The patch this nanobody covers on CbiX, a cobalamin biosynthesis protein from Verrucomicrobiota, combines a helical stretch carrying acidic and hydrophobic side chains with the edge of a β-strand and the loop that follows it.

Target sequence, possibly a single domain: MQRKVGVVVFTHGSRVPAGNAPLLRLVEQLRQRLGTDHIEPCFMELGRPPIPAALKKLVRHGCTHIYGYALFLVPGSHLTEDIPFIFAQTLKKHPGVTWEISPALLHDPQMVEFVARHIAPVLGRE

Starting nanobody: QVQLQESGGGLVQAGDSLRLSCTTSGSNIIVGGMGWFRQAPGEEREFGASITTGGSTKYADSVKGRFTISRDNAKNTVYLQMNSLKAEDTAVYYCAAAIRRADSGGALRLYWGQGTQVTVSS

The predicted pose of the binder on its target:
């Protein structure tokens, strides 16, 4: 079977529905930018859809590898401790599907430049 | 390079207790959540219990009240105390650990032991 990669982009979620809209919009923009429909948003606790639903959708669409992109600033107990077990339990009937989860955002070396772009104008710098 | 080693399985009578242990080893690793899955003959591997580095626990409904998970963070070791064992607890028990490796770009993956057989006779 040909390898087919799906992506879930996930965060903790917000009790306030408007707080979840930015993730949904980001995924719509990512689908357009990357030219694929196999990117799904999901939420660990406070939002729809939950992580299991997004994983199951990608498997139904024939994905054989799932990359979990964790939209978390720091590795907390959820990212390093709970989410991998959620993936394993959800995918128990699909042992041929592989998966992995990205590091937290602050581990990305590009975060310095990203934050600097926002701070520099306030300090009167380029 | 990452290795998970289970021990403590065996044959026991219904009502007995067993204690499983699993040690994670490897260089350049950060160990997060640890847990146990089990697989009965002819069934899928199924979640049993998990524990965070901070000690928060989760249990499958079928084992709540009978099984207790604990861990020793200094040894990267997880334990499963199994009390009041029943025939339906017969399974291969697999240790699992969420591990991030520096040399794989920091991606988080779940690693598995080879499994240890627990058999409960009536």
């Amino acid at each position: 079977m040909q390898r087919k990669v799906g992506v879930v982009v996930f965060t903790h979620g917000s009790r306030v529905p408007a707080g979840n809209a930015p993730l949904l919009r980001l995924v719509e923009q990512l689908r357009q930018r990357l030219g694929t429909d196999h990117i799904e948003p999901c939420f660990m606790e406070l939002g729809r859809p939950p992580i299991p639903a997004a994983l199951k959708k990608l498997v139904r669409h024939g994905c054989t590898h799932i990359y979990g992109y964790a939209l978390f600033l720091v590795p907390g107990s959820h990212l390093t401790e709970d989410i991998p077990f959620i993936f394993a339990q959800t995918l128990k009937k699909h042992p041929g599907v592989t998966w992995e989860i990205s590091p937290a955002l602050l581990h990305d070396p590009q975060m310095v430049e990203f934050v600097a772009r926002h701070i520099a104008p306030v300090l009167g710098r380029e | 390079q990452v290795q998970l080693q289970e021990s403590g399985g065996g044959l026991v009578q219904a009502g007995d207790s067993l204690r499983l242990s699993c040690t994670t080893s490897g260089s350049n690793i950060i160990v997060g959540g640890m847990g146990w899955f089990r697989q009965a003959p002819g069934e899928e591997r199924e979640f049993g219990a998990s524990i965070t580095t901070g000690g928060s626990t989760k249990y499958a409904d079928s084992v709540k009240g009978r099984f207790t998970i604990s861990r020793d963070n200094a040894k990267n070791t997880v334990y499963l105390q199994m009390n009041s064992l029943k025939a339906e607890d017969t399974a291969v028990y697999y240790c699992a650990a969420a591990i991030r490796r520096a040399d794989s770009g920091g991606a988080l993956r779940l690693y598995w032991g080879q499994g240890t057989q627990v058999t409960v006779s009536s």

The nanobody's first two binding loops, CDR1 and CDR2, meet the target's Thr80, Glu81 and Asp82. Its framework lies across target Phe85, Ala88, Gln89 and Lys92, while CDR3 reaches from the helix to the strand at target Ile101. Numbering is sequential along each chain, without an antibody scheme.

Every structure here is a model, and every binding effect is predicted by scoring those models rather than measured. Each trial makes swaps in the parent sequence, the best design up to that point.

## Trial 1: Leucine in CDR3

What does G106L do, given that the binder's Gly106 only grazes target Pro103? Predicted affinity is essentially unchanged, and the swap is dropped. The new leucine rests against target His107, and binder Leu108 gains packing with target Ile101, but these contacts seem to add little.

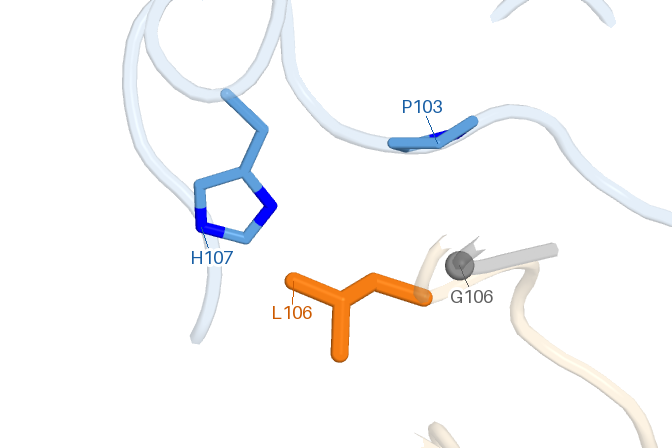
G106L beside target Pro103 and His107, with the old residue in gray, the new one in orange and the target's residues in blue. The close-ups each come from a single predicted structure, whose polar contacts are dashed; only those that persist from model to model count as bonds in the text.

## Trial 2: All three loops

The binder's Gly33 hydrogen-bonds through its backbone to target Thr80 and Glu81, its Thr53 also bonds to Glu81, and its Gly106 skims target Pro103. How does G33Y/T53I/G106R fare?

It scores far below the parent sequence, and the nanobody cannot be reliably placed on the target. Tyrosine may crowd a close backbone approach, and isoleucine lacks threonine's hydroxyl, but no single swap can be blamed.

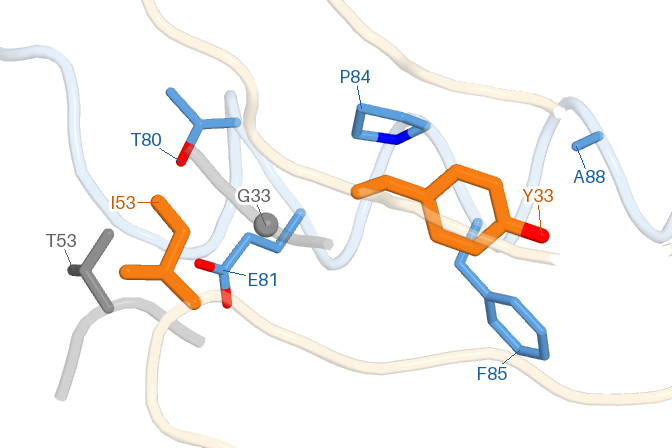
G33Y and T53I with target Thr80, Glu81, Pro84, Phe85 and Ala88.

## Trial 3: A CDR2 charge

What happens when K58S removes the salt bridge between binder Lys58 and target Asp82? The design scores about level with the parent sequence, which stays in place. Serine makes no lasting target contact, while binder Leu110 picks up target Pro84. The bridge may be worth little because water competes for both charges.

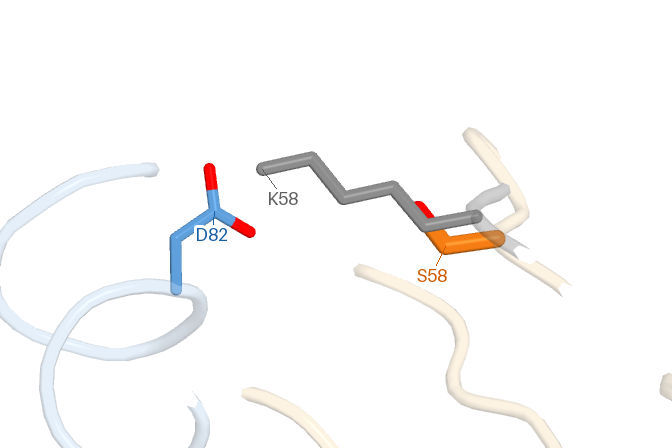
K58S next to target Asp82.

## Trial 4: Reversing a charge

The binder's Met34, Arg100 and Gly106 lightly brush target Phe85, His107 and Pro103, respectively. Does M34L/R100D/G106S make a difference?

The combination is computed to be unfavorable. All three new residues remain in marginal contact, while binder Leu108 shifts from target Pro84 to Leu79 and Ile101. Reversing the charge might reshape CDR3, though the other swaps could contribute.

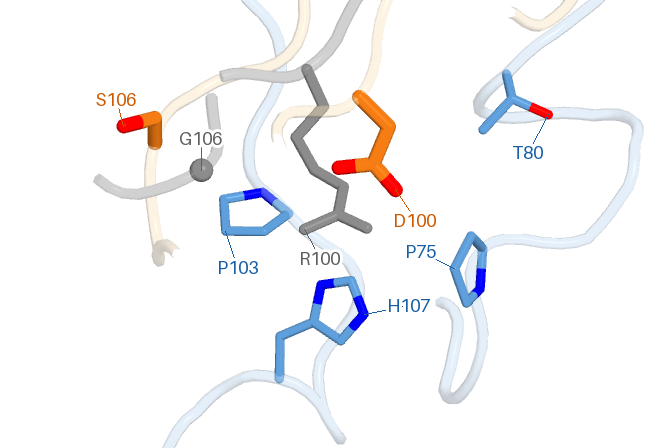
R100D and G106S with target Pro75, Thr80, Pro103 and His107.

## Trial 5: Leucine to valine

Binder Leu110 nestles against target Phe85 and Trp99. What comes of shortening it with L110V?

Predicted affinity is much lower. Valine touches target Pro84 and Trp99 but loses Phe85. Framework contacts go too, including the salt bridge from binder Glu46 to target Lys92. Leucine's reach probably helps seat the whole nanobody on the helix.

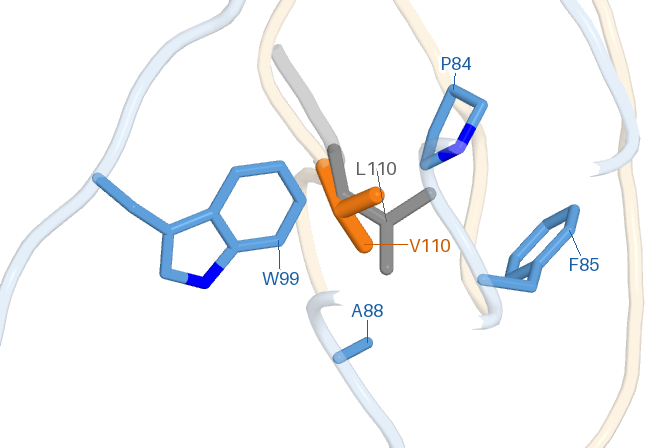
L110V among target Pro84, Phe85, Ala88 and Trp99.

## Trial 6: Redistributing bulk

Binder Ala96 sits against target Phe85, which binder Gly35 just brushes. The binder's Leu108 lies on target Thr80 and Pro84 and shares a backbone hydrogen bond with Ile101. How does this region take G35S/A96F/L108V?

The modelled interface deteriorates sharply. Valine keeps the backbone bond but loses the packing. The new phenylalanine meets target Pro84 and Ala88 instead of Phe85, and binder Phe37 also loses Phe85. Together, the swaps appear to spoil a close hydrophobic fit.

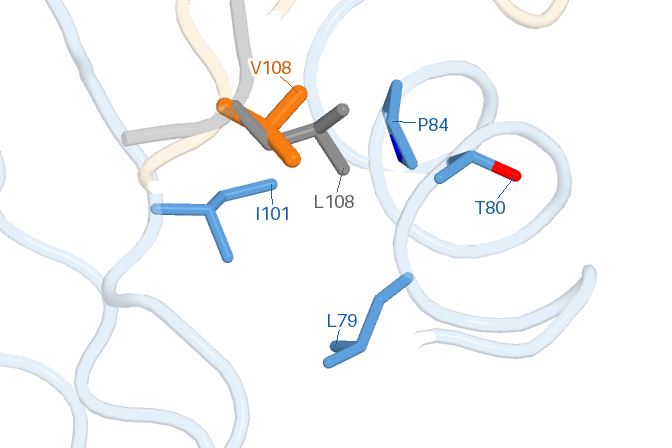
L108V with target Leu79, Thr80, Pro84 and Ile101.

## Trial 7: Two glycines and an arginine

Binder Gly33 bonds to target Thr80 and Glu81, binder Gly106 grazes target Pro103, and binder Arg109 forms a salt bridge with target Glu100. Where does G33N/G106P/R109L lead?

It scores far below the parent sequence, with no dependable model of the complex. Crowding in CDR1, a stiffer CDR3 and the missing positive charge are all plausible causes.

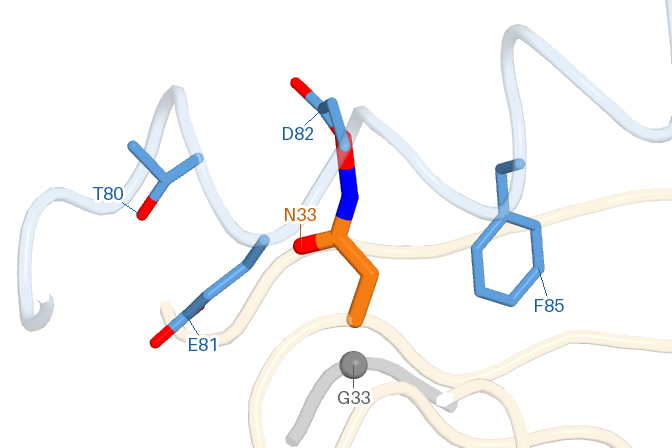
G33N near target Thr80, Glu81, Asp82 and Phe85.

## Trial 8: Three hydrophobic swaps

What about I51L/K58L/A96M? The binder's Ile51 hardly reaches target Glu81, its Lys58 pairs with target Asp82, and its Ala96 lies against target Phe85.

The set is computed to be strongly unfavorable, and no convincing bound arrangement emerges. Since serine could replace the lysine, the lost charge alone is an unlikely cause. Methionine may be too large beside Phe85, as phenylalanine may be in trial 6, though neither is tested alone.

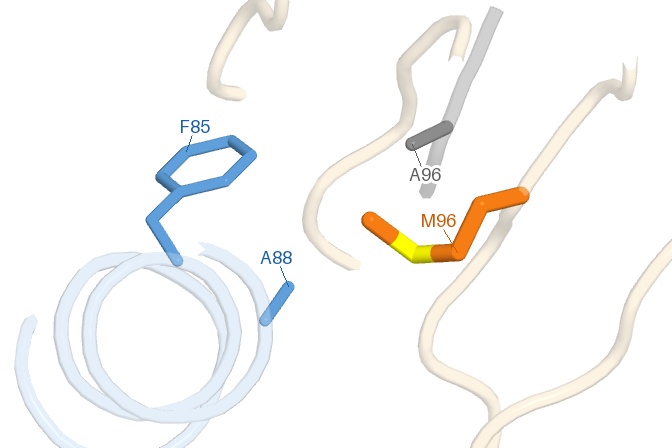
A96M beside target Phe85 and Ala88.

## Trial 9: Three polar swaps

The binder's Asn28 and Gly54 have no persistent target contact, while its Lys58 bridges to target Asp82. What does N28T/G54D/K58R bring?

Predicted affinity is higher, and this design becomes the parent sequence. The threonine stays clear of the target, the aspartate skims target His78, and the arginine lies against Asp82. Binder Phe47, Thr52 and Leu108 gain packing with target Phe85, His78 and Ile101, respectively, although Leu108 leaves target Thr80. The benefit may come from this broader settling, which cannot be traced to one swap.

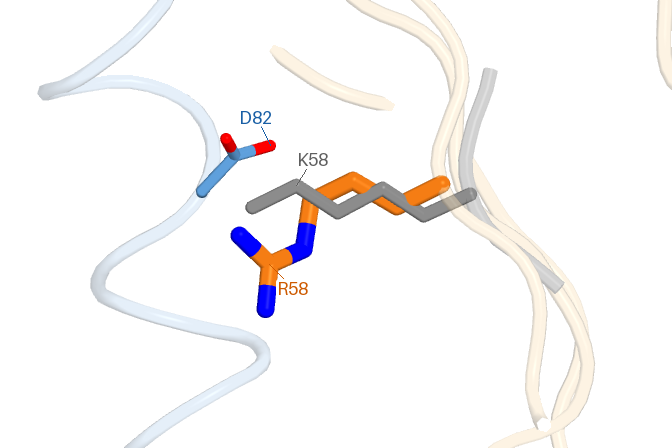
K58R alongside target Asp82.

## Trial 10: Helix side and strand side

Binder Ser50 contacts target Phe85, binder Gly105 brushes target Pro103, and binder Arg109 pairs with target Glu100. How does S50I/G105H/R109G compare?

It scores below the parent sequence. Isoleucine touches both Asp82 and Phe85 on the target, histidine stays peripheral, and glycine gives up the salt bridge. That loss may outweigh the added packing, or isoleucine may be a poor neighbor for the acidic Asp82.

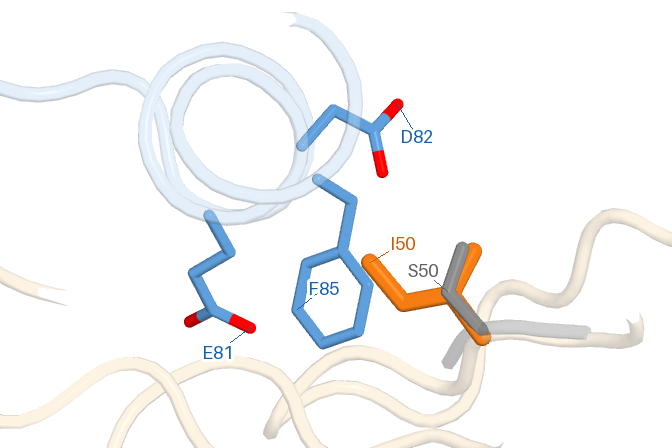
S50I with target Glu81, Asp82 and Phe85.

## Trial 11: Arginine to glycine

The binder's Arg100 now makes only glancing contact with target Ser102, Pro103 and Ala104. What is the effect of R100G?

The modelled interface deteriorates greatly. Glycine holds no contact, binder Phe47 loses target Phe85, and binder Leu108 loses target Pro84. The arginine's own contacts do not explain so large an effect. It may support the shape of CDR3, which would also fit the aspartate in trial 4.

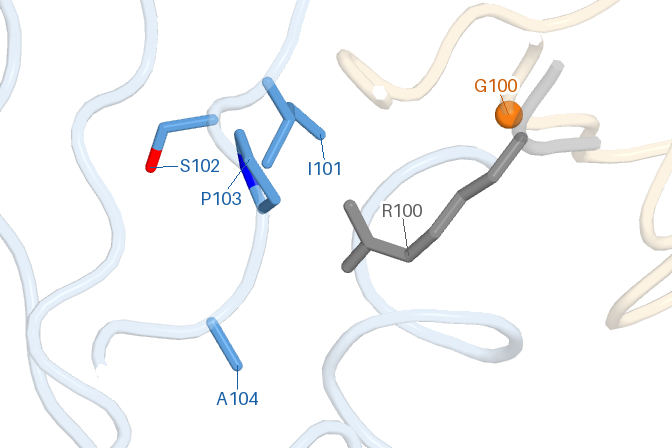
R100G by target Ile101, Ser102, Pro103 and Ala104.

## Trial 12: Alanine to glycine

Binder Ala98 presses on target Pro84. What follows when A98G removes its methyl group?

The swap is computed to be favorable and joins the parent sequence. Glycine only skims Pro84 and nothing new forms elsewhere, so the contacts offer no clear explanation. Perhaps the methyl crowds the proline, or glycine lets the backbone relax.

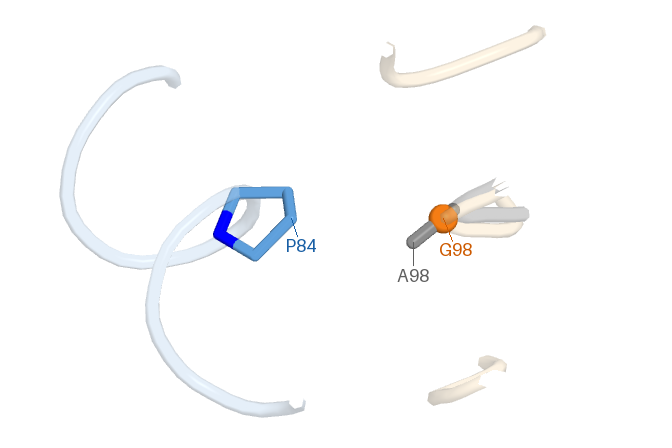
A98G facing target Pro84.

## Trial 13: Branches and a ring

Binder Asp54 grazes target His78, binder Arg109 lies against and pairs with target Glu100, and binder Leu110 contacts target Pro84, Phe85 and Trp99. What does D54V/R109Y/L110I do?

Predicted affinity is far lower, and the nanobody's placement becomes uncertain. Tyrosine cannot form the salt bridge, and isoleucine branches near the backbone, like the valine of trial 5. Either could matter, as could losing the aspartate.

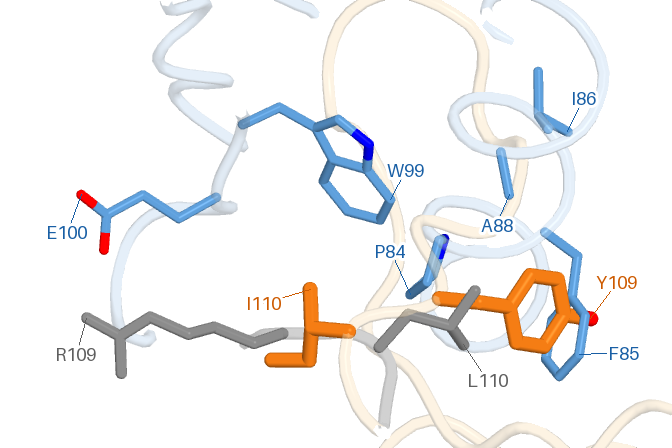
L110I and R109Y laid onto the earlier design's pose, near target Pro84, Phe85, Trp99 and Glu100.

## Trial 14: Alanine to isoleucine

The binder's Ala107 lightly touches the target from Glu100 to Pro103. How does A107I change things?

The modelled interface improves, and the swap is carried forward. Isoleucine fits against target Tyr67, Glu100 and Pro103, probably burying nonpolar surface that alanine is too short to cover. Its preference for extended backbones may also suit this strand edge.

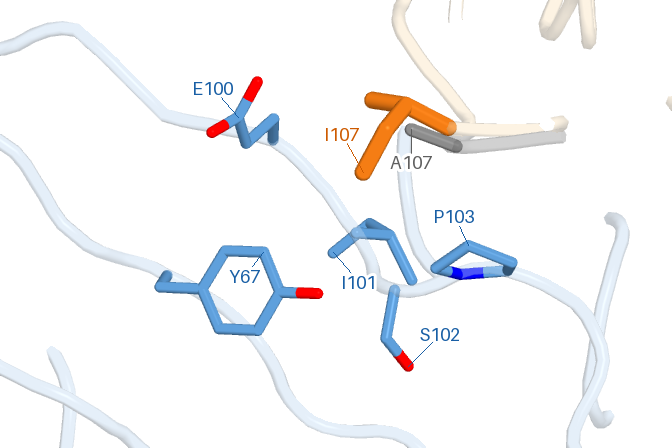
A107I with target Tyr67 and the stretch from Glu100 to Pro103.

## Trial 15: Tyrosine, proline and valine

Binder Gly35 just reaches target Phe85, binder Ile107 rests on target Tyr67, Glu100 and Pro103, and binder Arg109 bridges to that same glutamate. What results from G35Y/I107P/R109V?

The design scores far below the parent sequence and yields no trustworthy complex. Tyrosine may collide with the helix, proline may distort the neighboring backbone pairing, and valine removes the charge. Their effects cannot be separated.

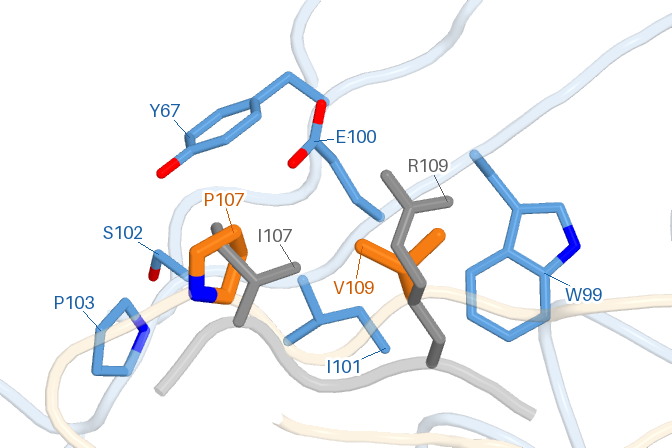
I107P and R109V near target Tyr67, Trp99, Glu100 and Pro103.

## What CbiX wants from a binder

The best design carries N28T/G54D/K58R/A98G/A107I. Its predicted affinity is far higher than the starting nanobody's, and its interface is modelled with confidence.

Final sequence: QVQLQESGGGLVQAGDSLRLSCTTSGSTIIVGGMGWFRQAPGEEREFGASITTDGSTRYADSVKGRFTISRDNAKNTVYLQMNSLKAEDTAVYYCAAGIRRADSGGILRLYWGQGTQVTVSS

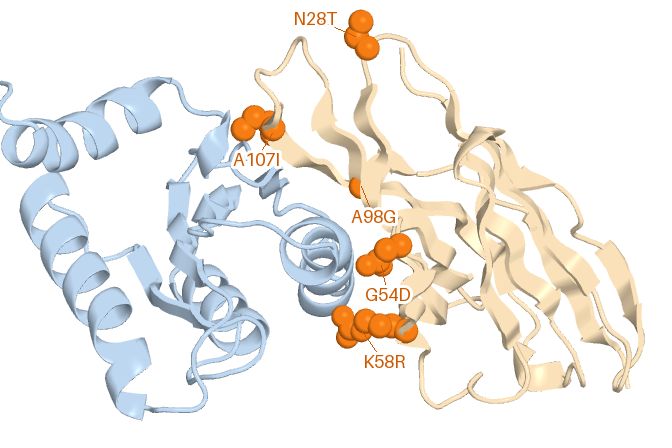
The final complex, with the target in pale blue, the binder in pale orange and side chains that differ from the start as orange spheres.

The predictions favor a closely fitted hydrophobic center over target Pro84, Phe85 and Ala88, supplied by binder Phe37, Phe47, Leu108, Leu110 and Trp112. Single swaps support leucine over valine at binder position 110, glycine over alanine at 98, and the larger isoleucine at 107. They also support keeping binder Arg100, which in the final model hydrogen-bonds to the backbone of target Ser102.

Polar contacts surround that center: binder Thr53 with target Glu81, binder Glu46 with target Lys92, binder Arg109 with target Glu100, and the backbone of binder Leu108 with target Ile101. The salt bridge to target Asp82 looks dispensable.

The predictions argue against enlarging binder Gly33, Gly35 or Ala96, putting proline at 106 or 107, or replacing Arg109, although that evidence comes only from combined swaps. They favor keeping the small residues against the helix small and adding hydrophobic bulk where there is room, beside target Tyr67 and Pro103.